Student: The target is a thaumatin-like protein from a flowering plant, and the binder is a nanobody.

Target sequence: MDSSTQFATTLVALILLQHVIGSYSTTFTMVNKCSYTVWPGILSGARTTPFSTIGFALQPGESNALVVPPSWYGRLWGRTLCSQKSTGKFSCITGDCDSSTIEYAEKNAIPPASLAEFTLNRAGGLDFFDVSLVDGYNLPILIEPHGQTDGGNCTATGCSVDLNTACPTELKVMSSDGDGESVACRSAREAFGDPQYCCSGAYGSPDTCKPSSYSQFFKSACPRAYSYAYDDGSSTFTCASADYTITFFQTPPKGSTNPPIPAPL

Starting nanobody: QLQLVESGGGLVQAGGSLRLSCTASGRTALMGWFRQGPGKEREFVALIVEFDNSTYYADSVKGRFTISRDNAKNTLYLQMNSLKSEDTAVYYCAALINLRAIGDDDEYWGKGTRVTVSS

Structure prediction before any mutation:
Amino acid sequence: MDSSTQFATTLVALILLQHVIGSYSTTFTMVNKCSYTVWPGILSGARTTPFSTIGFALQPGESNALVVPPSWYGRLWGRTLCSQKSTGKFSCITGDCDSSTIEYAEKNAIPPASLAEFTLNRAGGLDFFDVSLVDGYNLPILIEPHGQTDGGNCTATGCSVDLNTACPTELKVMSSDGDGESVACRSAREAFGDPQYCCSGAYGSPDTCKPSSYSQFFKSACPRAYSYAYDDGSSTFTCASADYTITFFQTPPKGSTNPPIPAPL
Amino acid sequence: QLQLVESGGGLVQAGGSLRLSCTASGRTALMGWFRQGPGKEREFVALIVEFDNSTYYADSVKGRFTISRDNAKNTLYLQMNSLKSEDTAVYYCAALINLRAIGDDDEYWGKGTRVTVSS
């Protein structure tokens, strides 16, 4: 194609791209299997097209299917224990992004928060995804790929257990209302900030940054989720072509006689 | 800062073979080869994931090229067999130091090594 036909060449290239990737259109379906409302948050990476919707409410049992921009990368999480004050300000006890609003939160989650992370169409046309507890945990989250083809390690991942009750005392986040219930669990990175927990400075490589006893608490409970920065061997997953379901759910309270509402996938 | 040093490029006759090497200055989570032919955009060739040695190839090189890694030497290889004139390109080594989906600046590239396939 000669550049002297730039308009026609551009149109033909767009048509060919659509035919090559036109049967490949990624959807994220966000699902709330909790008995309480969850407010998903979405932060797109700096070099990708952002979602048209970056914050919303999911009532118990509700789903929302989102069309994902091509080659998108970023994070999704759940905000919990949210309320609107008489001043009109919206805020959440966990996963808040300090936006004061539901829909337009283009800010990162305030740790601790369980994160679903994606890089679509990264290397060799593979999607990469994980659930990360490197920034702590607030509620269970699962990623389930659908419609995958050959290639990659394409299977569900996440953290399906309650980490709040068993959270080490120095990492616990307690309800501000004084009911004594643990509502989130900090990572050592969030709680202490030391370079060995952050994988920074002299600990800035896979050779120098190793798991700690704190990261092992998360890893033992959720062996398929990131517990620290270089946990790739057990924590990252890849699909050649898939749509994804991201599910928030709760585990029953300790000592409950009721069966768990959702089954882990 | 991770450094990648390629070697093994050169002139080879069609149907011949060539082996490219790339040595990393530290540990990596994923390494791969990309190439840029004359007047073309950079394209994916092959990759290998360190933790399970899984490999992925562009359709244009499947069955002819083999990617492998020597973990003790932090060295990536590309064995290129049955070379064709369309394989003529500058070949680039690339690496990631982690596989988390949120890394904006964790991508590293070599300077490239030229492969010329004569007809």
């Amino acid at each position: 194609m000669d550049s002297s036909t730039q308009f026609a060449t551009t149109l033909v290239a767009l048509i060919l791209l659509q035919h090559v990737i036109g049967s490949y259109s990624t959807t994220f379906t966000m699902v709330n299997k909790c008995s309480y409302t969850v407010w998903p948050g979405i932060l797109s990476g700096a070099r990708t097209t952002p979602f048209s919707t970056i914050g919303f409410a999911l009532q118990p049992g509700e789903s929302n299917a989102l069309v994902v921009p091509p080659s998108w990368y970023g994070r999704l999480w759940g905000r919990t224990l949210c309320s609107q004050k008489s001043t009109g300000k919206f805020s959440c006890i966990t996963g808040d992004c300090d936006s004061s609003t539901i829909e337009y939160a283009e800010k990162n989650a305030i740790p601790p928060a369980s994160l679903a992370e994606f890089t679509l169409n990264r290397a060799g046309g593979l999607d990469f995804f994980d659930v990360s507890l490197v920034d702590g945990y607030n509620l269970p989250i699962l990623i389930e790929p659908h419609g995958q083809t050959d290639g990659g390690n394409c299977t569900a991942t996440g953290c399906s257990v309650d980490l709040n009750t068993a959270c080490p005392t120095e990492l616990k986040v307690m309800s501000s209302d004084g009911d004594g219930e643990s509502v989130a669990c900090r990572s050592a990175r969030e709680a202490f900030g030391d370079p060995q927990y952050c994988c920074s400075g002299a600990y800035g490589s896979p050779d120098t940054c190793k798991p700690s006893s704190y990261s092992q608490f998360f890893k033992s409970a959720c062996p398929r989720a990131y517990s620290y920065a270089y946990d790739d061997g057990s924590s990252t997953f890849t699909c050649a072509s898939a749509d994804y379901t991201i599910t928030f759910f709760q585990t029953p309270p300790k000592g409950s006689t009721n069966p768990p509402i959702p089954a882990p996938l | 800062q991770l450094q990648l040093v390629e070697s093994g490029g050169g002139l080879v006759q069609a149907g011949g073979s060539l082996r490219l090497s790339c040595t990393a200055s530290g540990r990596t989570a994923l390494m791969g080869w990309f190439r840029q032919g004359p007047g073309k955009e950079r394209e994916f060739v092959a990759l290998i994931v360190e933790f399970d040695n899984s490999t992925y190839y562009a359709d244009s090189v499947k069955g002819r090229f083999t990617i492998s890694r020597d973990n003790a030497k932090n060295t990536l290889y590309l064995q290129m067999n049955s070379l064709k004139s369309e394989d003529t390109a500058v070949y680039y080594c690339a690496a990631l130091i982690n596989l988390r989906a949120i890394g904006d600046d964790d991508e590293y590239w070599g300077k490239g090594t030229r492969v010329t396939v004569s007809s």

Where do they meet?

Tutor: On a surface of target strands carrying Tyr73, Arg75, Glu117 and Phe128, bordered by loops bearing Arg47, Arg122, Pro206 and Asp232. Numbering is sequential along each chain, with no antibody scheme. All structures here are modelled, and the binding effects are estimates that no experiment has tested. Each variant is compared with the parent sequence, the best design so far, and every substitution is in the binder.

Student: What happens with Leu30 to Thr in CDR1 and Phe51 to Thr in CDR2?

Tutor: A predicted loss. Leu30 lies against target Phe128, and Phe51 against target Gly233 and Thr236. The variant cannot be placed reliably, but small, polar threonines probably cover these surfaces less well.

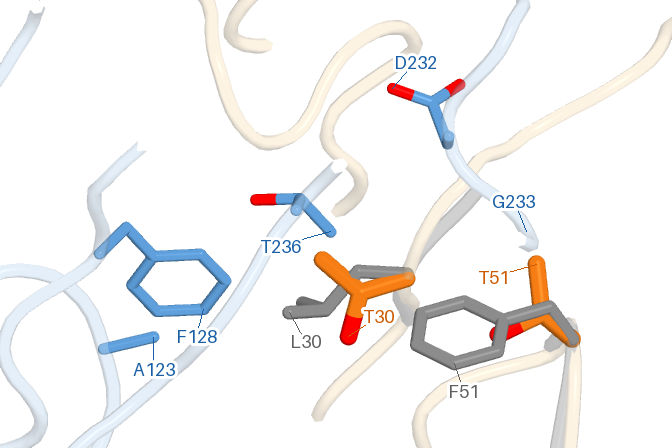
Leu30 to Thr and Phe51 to Thr, overlaid on the parent's pose near target Phe128 and Thr236, with old side chains gray, new ones orange and target residues blue. Each close-up shows one of several predicted models, with close polar atoms joined by dashes; the text goes by what most predictions agree on, which may be fewer bonds.

Student: And Arg100 to Tyr with Ile102 to Val, in CDR3?

Tutor: That is a poorer predicted binder. Arg100 forms a salt bridge with target Glu117, hydrogen-bonds to Ser132 and rests against Val134 and Tyr226, while Ile102 touches target Arg75. The new pose is uncertain, though tyrosine lacks the charge for that bridge.

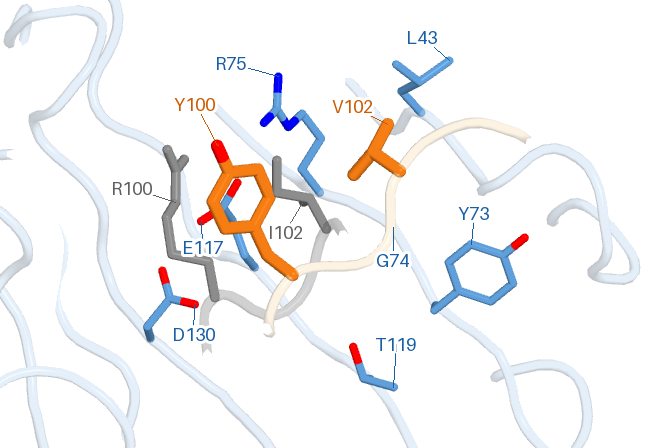
Arg100 to Tyr and Ile102 to Val, near target Arg75 and Glu117.

Student: What about Phe51 to Val with Leu99 to Phe?

Tutor: The pair is predicted to diminish binding. Leu99, in CDR3, sits among target Phe128, Asp232 and Thr236, its backbone hydrogen-bonding to Arg122 and Asp232. No dependable pose emerges; phenylalanine may crowd that space while valine underfills position 51.

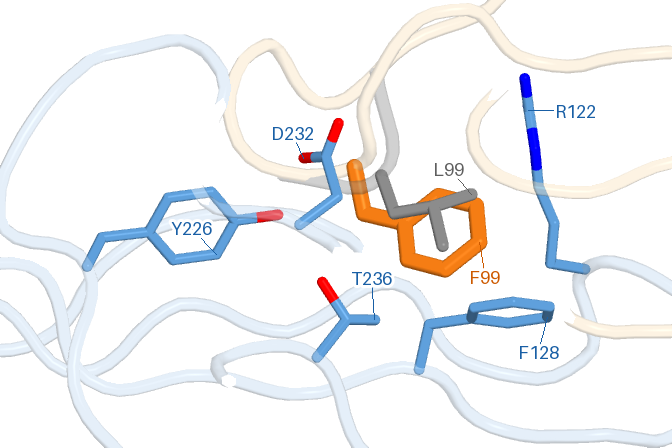
Leu99 to Phe, near target Phe128, Asp232 and Thr236.

Student: Arg27 to Tyr in CDR1, with Tyr56 to Glu just past CDR2?

Tutor: These are predicted to be harmless but no help, so the parent sequence stays. Position 27 trades a salt bridge with target Asp207 and an unfavorable neighbor, Lys210, for packing against Ser205 and Tyr230. Glu56 loses tyrosine's contact with target Gly124, and the pose shifts. Gains and losses may cancel.

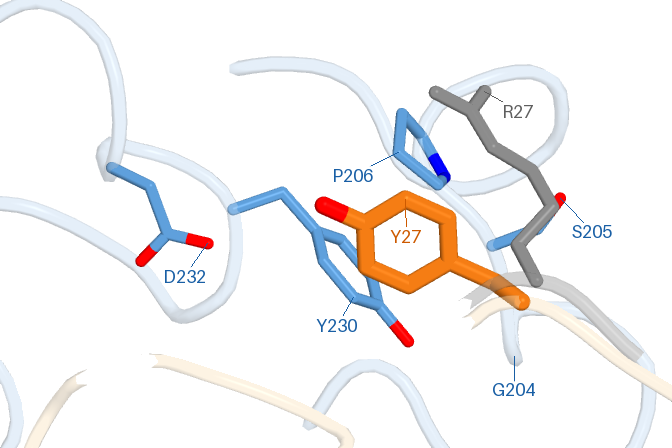
Arg27 to Tyr near target Ser205, Pro206 and Tyr230, with the parent overlaid on the new pose.

Student: How does Ile97 to Leu with Leu99 to Asp fare?

Tutor: The modelled interface deteriorates sharply, leaving no trustworthy pose. Ile97 only grazes the target, so suspicion falls on Asp99, which would replace hydrophobic packing with a negative charge beside target Asp232.

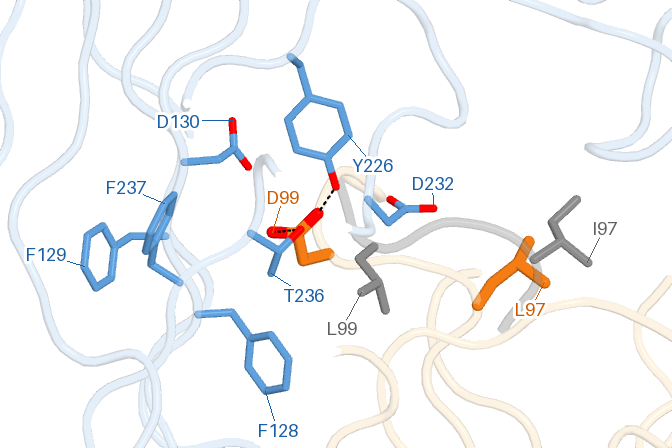
Ile97 to Leu and Leu99 to Asp, near target Phe128, Asp130 and Asp232.

Student: Ala29 to His together with Ala101 to His?

Tutor: They are predicted to be harmful. Ala29 just brushes target Asp232, whereas Ala101 fits against target Glu117 and Phe118. Histidine may be too bulky, although the variant's placement is too uncertain to show it.

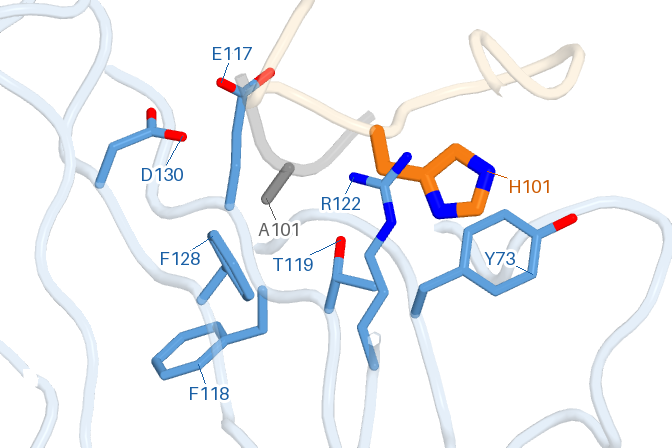
Ala101 to His, near target Tyr73, Glu117 and Phe118.

Student: What of Phe51 to Tyr with Asn98 to Ile?

Tutor: This is a predicted loss, again without a reliable pose. Tyrosine adds a hydroxyl that may lack a partner near target Gly233 and Thr236. Branched isoleucine could also disturb CDR3 where Asn98 meets target Tyr230.

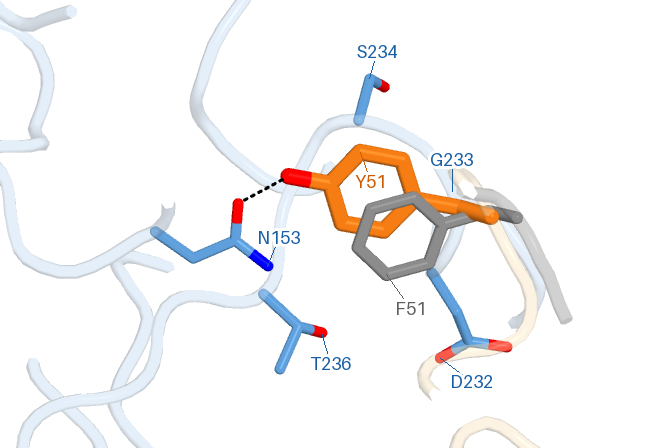
Phe51 to Tyr, near target Asp232, Gly233 and Thr236.

Student: And Phe51 to Thr with Arg100 to Glu?

Tutor: The variant is a poorer predicted binder. Its contacts are unresolved, but threonine removes the aromatic ring, and glutamate would plausibly repel target Glu117, which arginine attracts.

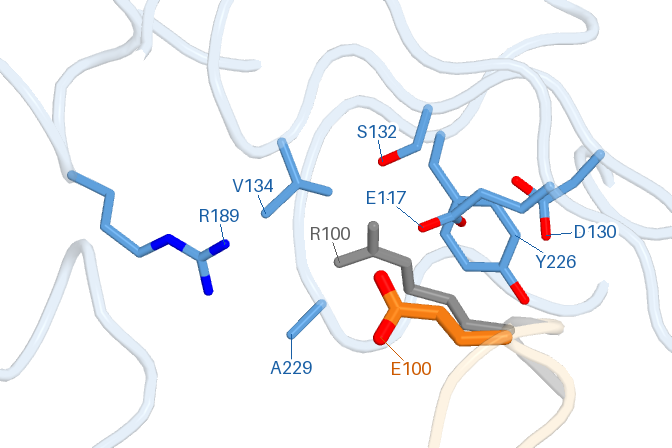
Arg100 to Glu, near target Glu117, Ser132 and Tyr226.

Student: Arg100 to Asp with Asp104 to Glu?

Tutor: A large predicted loss, with no convincing pose. Asp104 only skims target Arg47, so Asp100 is the likelier cause: it has neither arginine's reach nor its charge. Target Arg75 and Arg189 are close, yet apparently do not make an acid welcome.

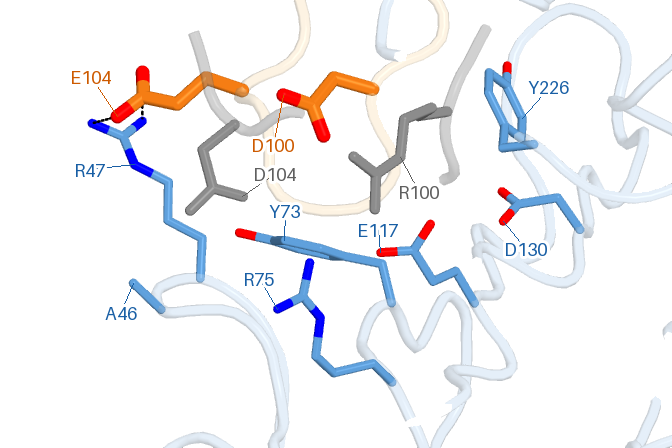
Arg100 to Asp and Asp104 to Glu, near target Arg47, Arg75 and Glu117.

Student: Ala101 to Pro with Asp104 to Glu?

Tutor: A large predicted gain, and this becomes the parent sequence. Pro101 keeps alanine's contact with target Glu117 and exchanges Phe118 for Tyr73. Glu104 lies against target Ala46, its backbone hydrogen-bonding to Arg47. The pose shifts, costing binder Arg27 its salt bridge. Proline may brace the loop while its ring suits the aromatic neighbor, but either substitution could contribute.

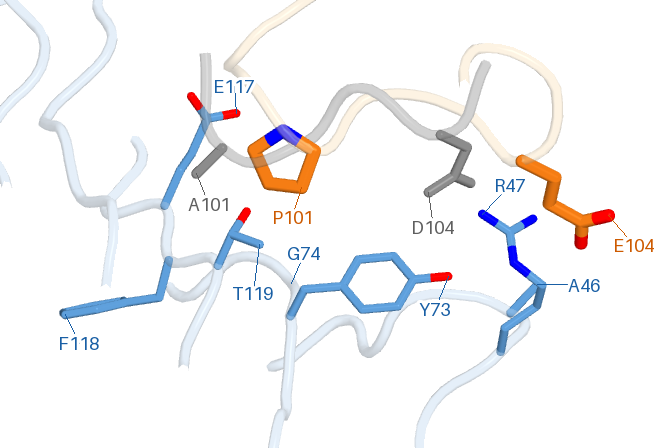
Ala101 to Pro and Asp104 to Glu, near target Ala46, Arg47, Tyr73 and Glu117.

Student: What follows from Pro101 to Gly with Glu104 to Asp?

Tutor: The modelled interface deteriorates. Gly101 makes backbone hydrogen bonds with target Gly74 and Thr119 but gives up proline's packing, while Asp104 bonds to the backbone of target Ala46. Glycine's flexibility may cost more than the new bonds repay.

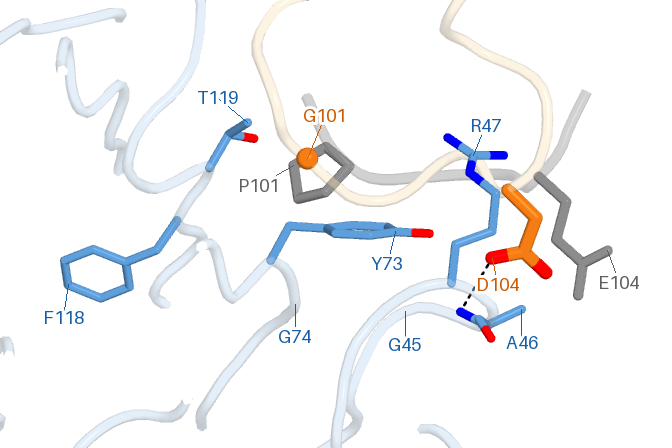
Pro101 to Gly and Glu104 to Asp, near target Ala46, Gly74 and Thr119.

Student: And Ile97 to Leu with Glu104 to Asp?

Tutor: That is a better predicted binder, and both substitutions carry forward. Asp104 keeps glutamate's contacts and adds hydrogen bonds to target Tyr73 and the Ala46 backbone, perhaps because its shorter side chain positions the carboxylate better. Neither residue at 97 touches the target steadily, though an indirect effect is possible. This also points to glycine as the previous variant's problem.

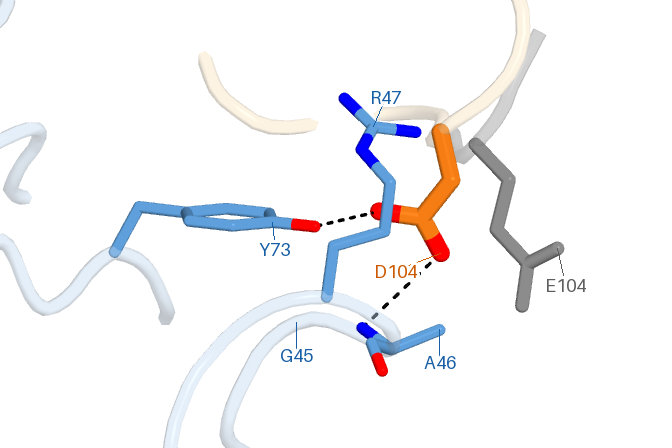
Glu104 to Asp, near target Ala46, Arg47 and Tyr73.

Student: How about Tyr56 to Trp with Asp104 to Ile?

Tutor: Together they are predicted to diminish binding. Trp56 retains contact with target Leu126, reaches Gly151 and Ala240, and bonds to the Gly124 backbone. Ile104, however, loses aspartate's whole network with target Ala46, Arg47 and Tyr73, which seems to outweigh the extra packing.

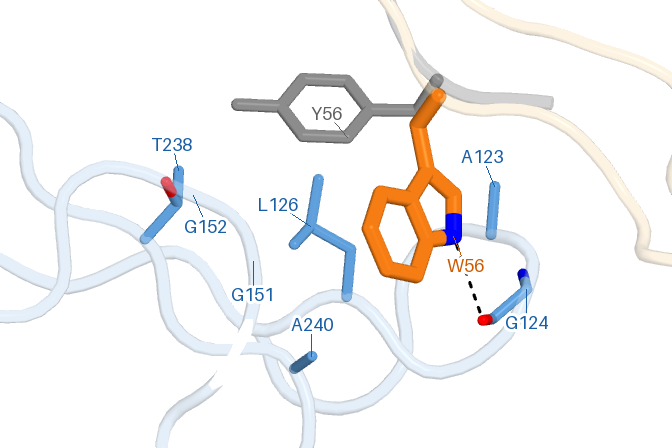
Tyr56 to Trp, near target Gly124, Leu126, Gly151 and Ala240.

Student: Leu96 to Gln with Asp106 to Asn, toward either end of CDR3?

Tutor: The modelled interface improves, giving a new parent sequence. Leu96 merely leans on target Arg122, whereas Gln96 hydrogen-bonds to it, an amide being a natural partner for arginine. Binder Leu30 and Leu47 also gather against Arg122, although Leu30 and Leu99 leave target Phe128. Position 106 has no stable contact before or after, so contacts cannot explain any share it has.

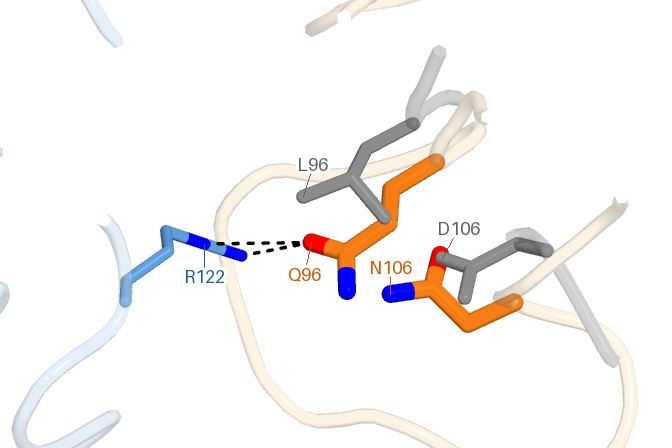
Leu96 to Gln and Asp106 to Asn, with target Arg122.

Student: What does Arg27 to Ser with Gly103 to His do?

Tutor: It is predicted to be harmful. Ser27 keeps target Pro206 and bonds to Asp207, but loses Ser205 and Tyr230. His103 hydrogen-bonds to target Arg75, where glycine has no steady contact. The pose shifts, and lost packing of binder Arg100 against target Glu117, and of Pro101 against target Gly74, may be the greater cost.

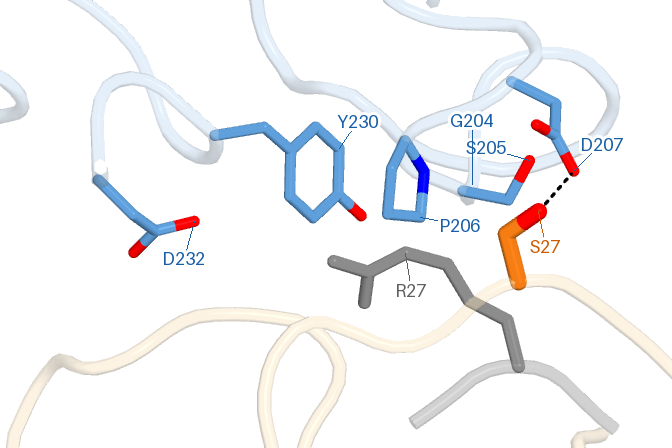
Arg27 to Ser, near target Pro206, Asp207 and Tyr230.

Student: Arg100 to Lys with Ile102 to Trp?

Tutor: This is a far poorer predicted binder. Lys100 still pairs with target Glu117 and Ser132, but loses the salt bridge to Asp135 and the Val134 contact that arginine makes in the parent sequence. Trp102 meets target Tyr73, whereas isoleucine hardly reaches Arg75 and Glu117, and the pose moves. Charge alone may not replace arginine's broad guanidinium group, though tryptophan's bulk could share the blame.

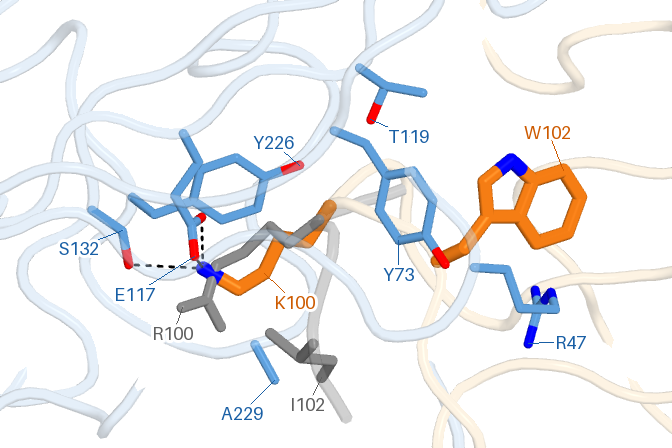
Arg100 to Lys and Ile102 to Trp, near target Tyr73, Glu117 and Ser132.

Student: And Leu47 to Tyr, in the framework, with Gln96 to Asn?

Tutor: A predicted loss. Tyr47 gains target Phe128 and a bond to the Leu126 backbone, but drops leucine's contact with Arg122. Asn96 scarcely reaches that arginine, probably being too short for glutamine's hydrogen bond. The pose also shifts.

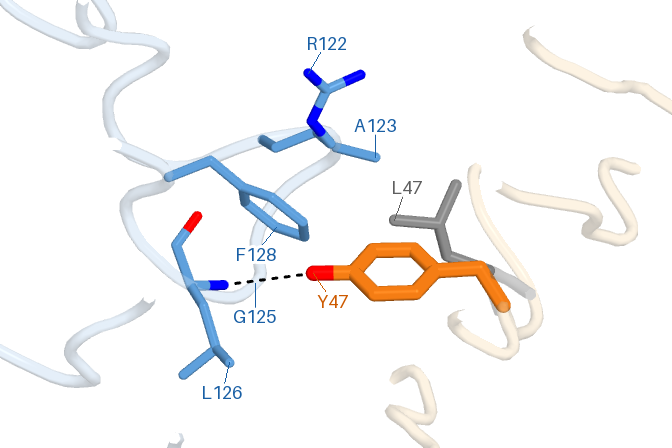
Leu47 to Tyr, near target Arg122, Leu126 and Phe128.

Student: Which design comes out best overall?

Tutor: The one carrying Leu96 to Gln, Ile97 to Leu, Ala101 to Pro and Asp106 to Asn, with Asp104 back as it starts. It is a far better predicted binder than the starting nanobody, and its interface is modelled with confidence.

Its sequence: QLQLVESGGGLVQAGGSLRLSCTASGRTALMGWFRQGPGKEREFVALIVEFDNSTYYADSVKGRFTISRDNAKNTLYLQMNSLKSEDTAVYYCAAQLNLRPIGDDNEYWGKGTRVTVSS

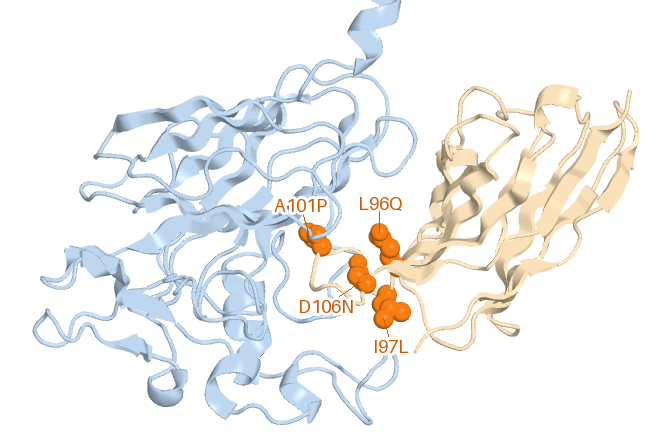
The whole final complex, with the target pale blue, the binder pale orange and side chains that differ from the start as orange spheres.

Student: So what does this target want from a binder?

Tutor: The substitutions come in pairs, so single-position preferences are inferences. The predictions favor an interface centered on CDR3: leucine at 99 against target Asp232 and Thr236, arginine at 100 reaching Glu117, Asp135 and Ser132, and a compact, rigid proline at 101 against Tyr73. They also favor glutamine at 96, long enough to bond with target Arg122, and aspartate at 104 near the target's Ala46 loop. Around these, binder Leu30 and Leu47 flank target Arg122, Phe51 covers target Gly233, and Arg27 lies along target Pro206 and Tyr230, where tyrosine also seems tolerated.

The predictions argue against acids at 99 or 100, any of the tried replacements for Arg100 or Phe51, extra bulk at 99, glycine or histidine at 101, and a hydrophobic residue at 104. New contacts at the rim do not appear to repay the loss of those made by CDR3.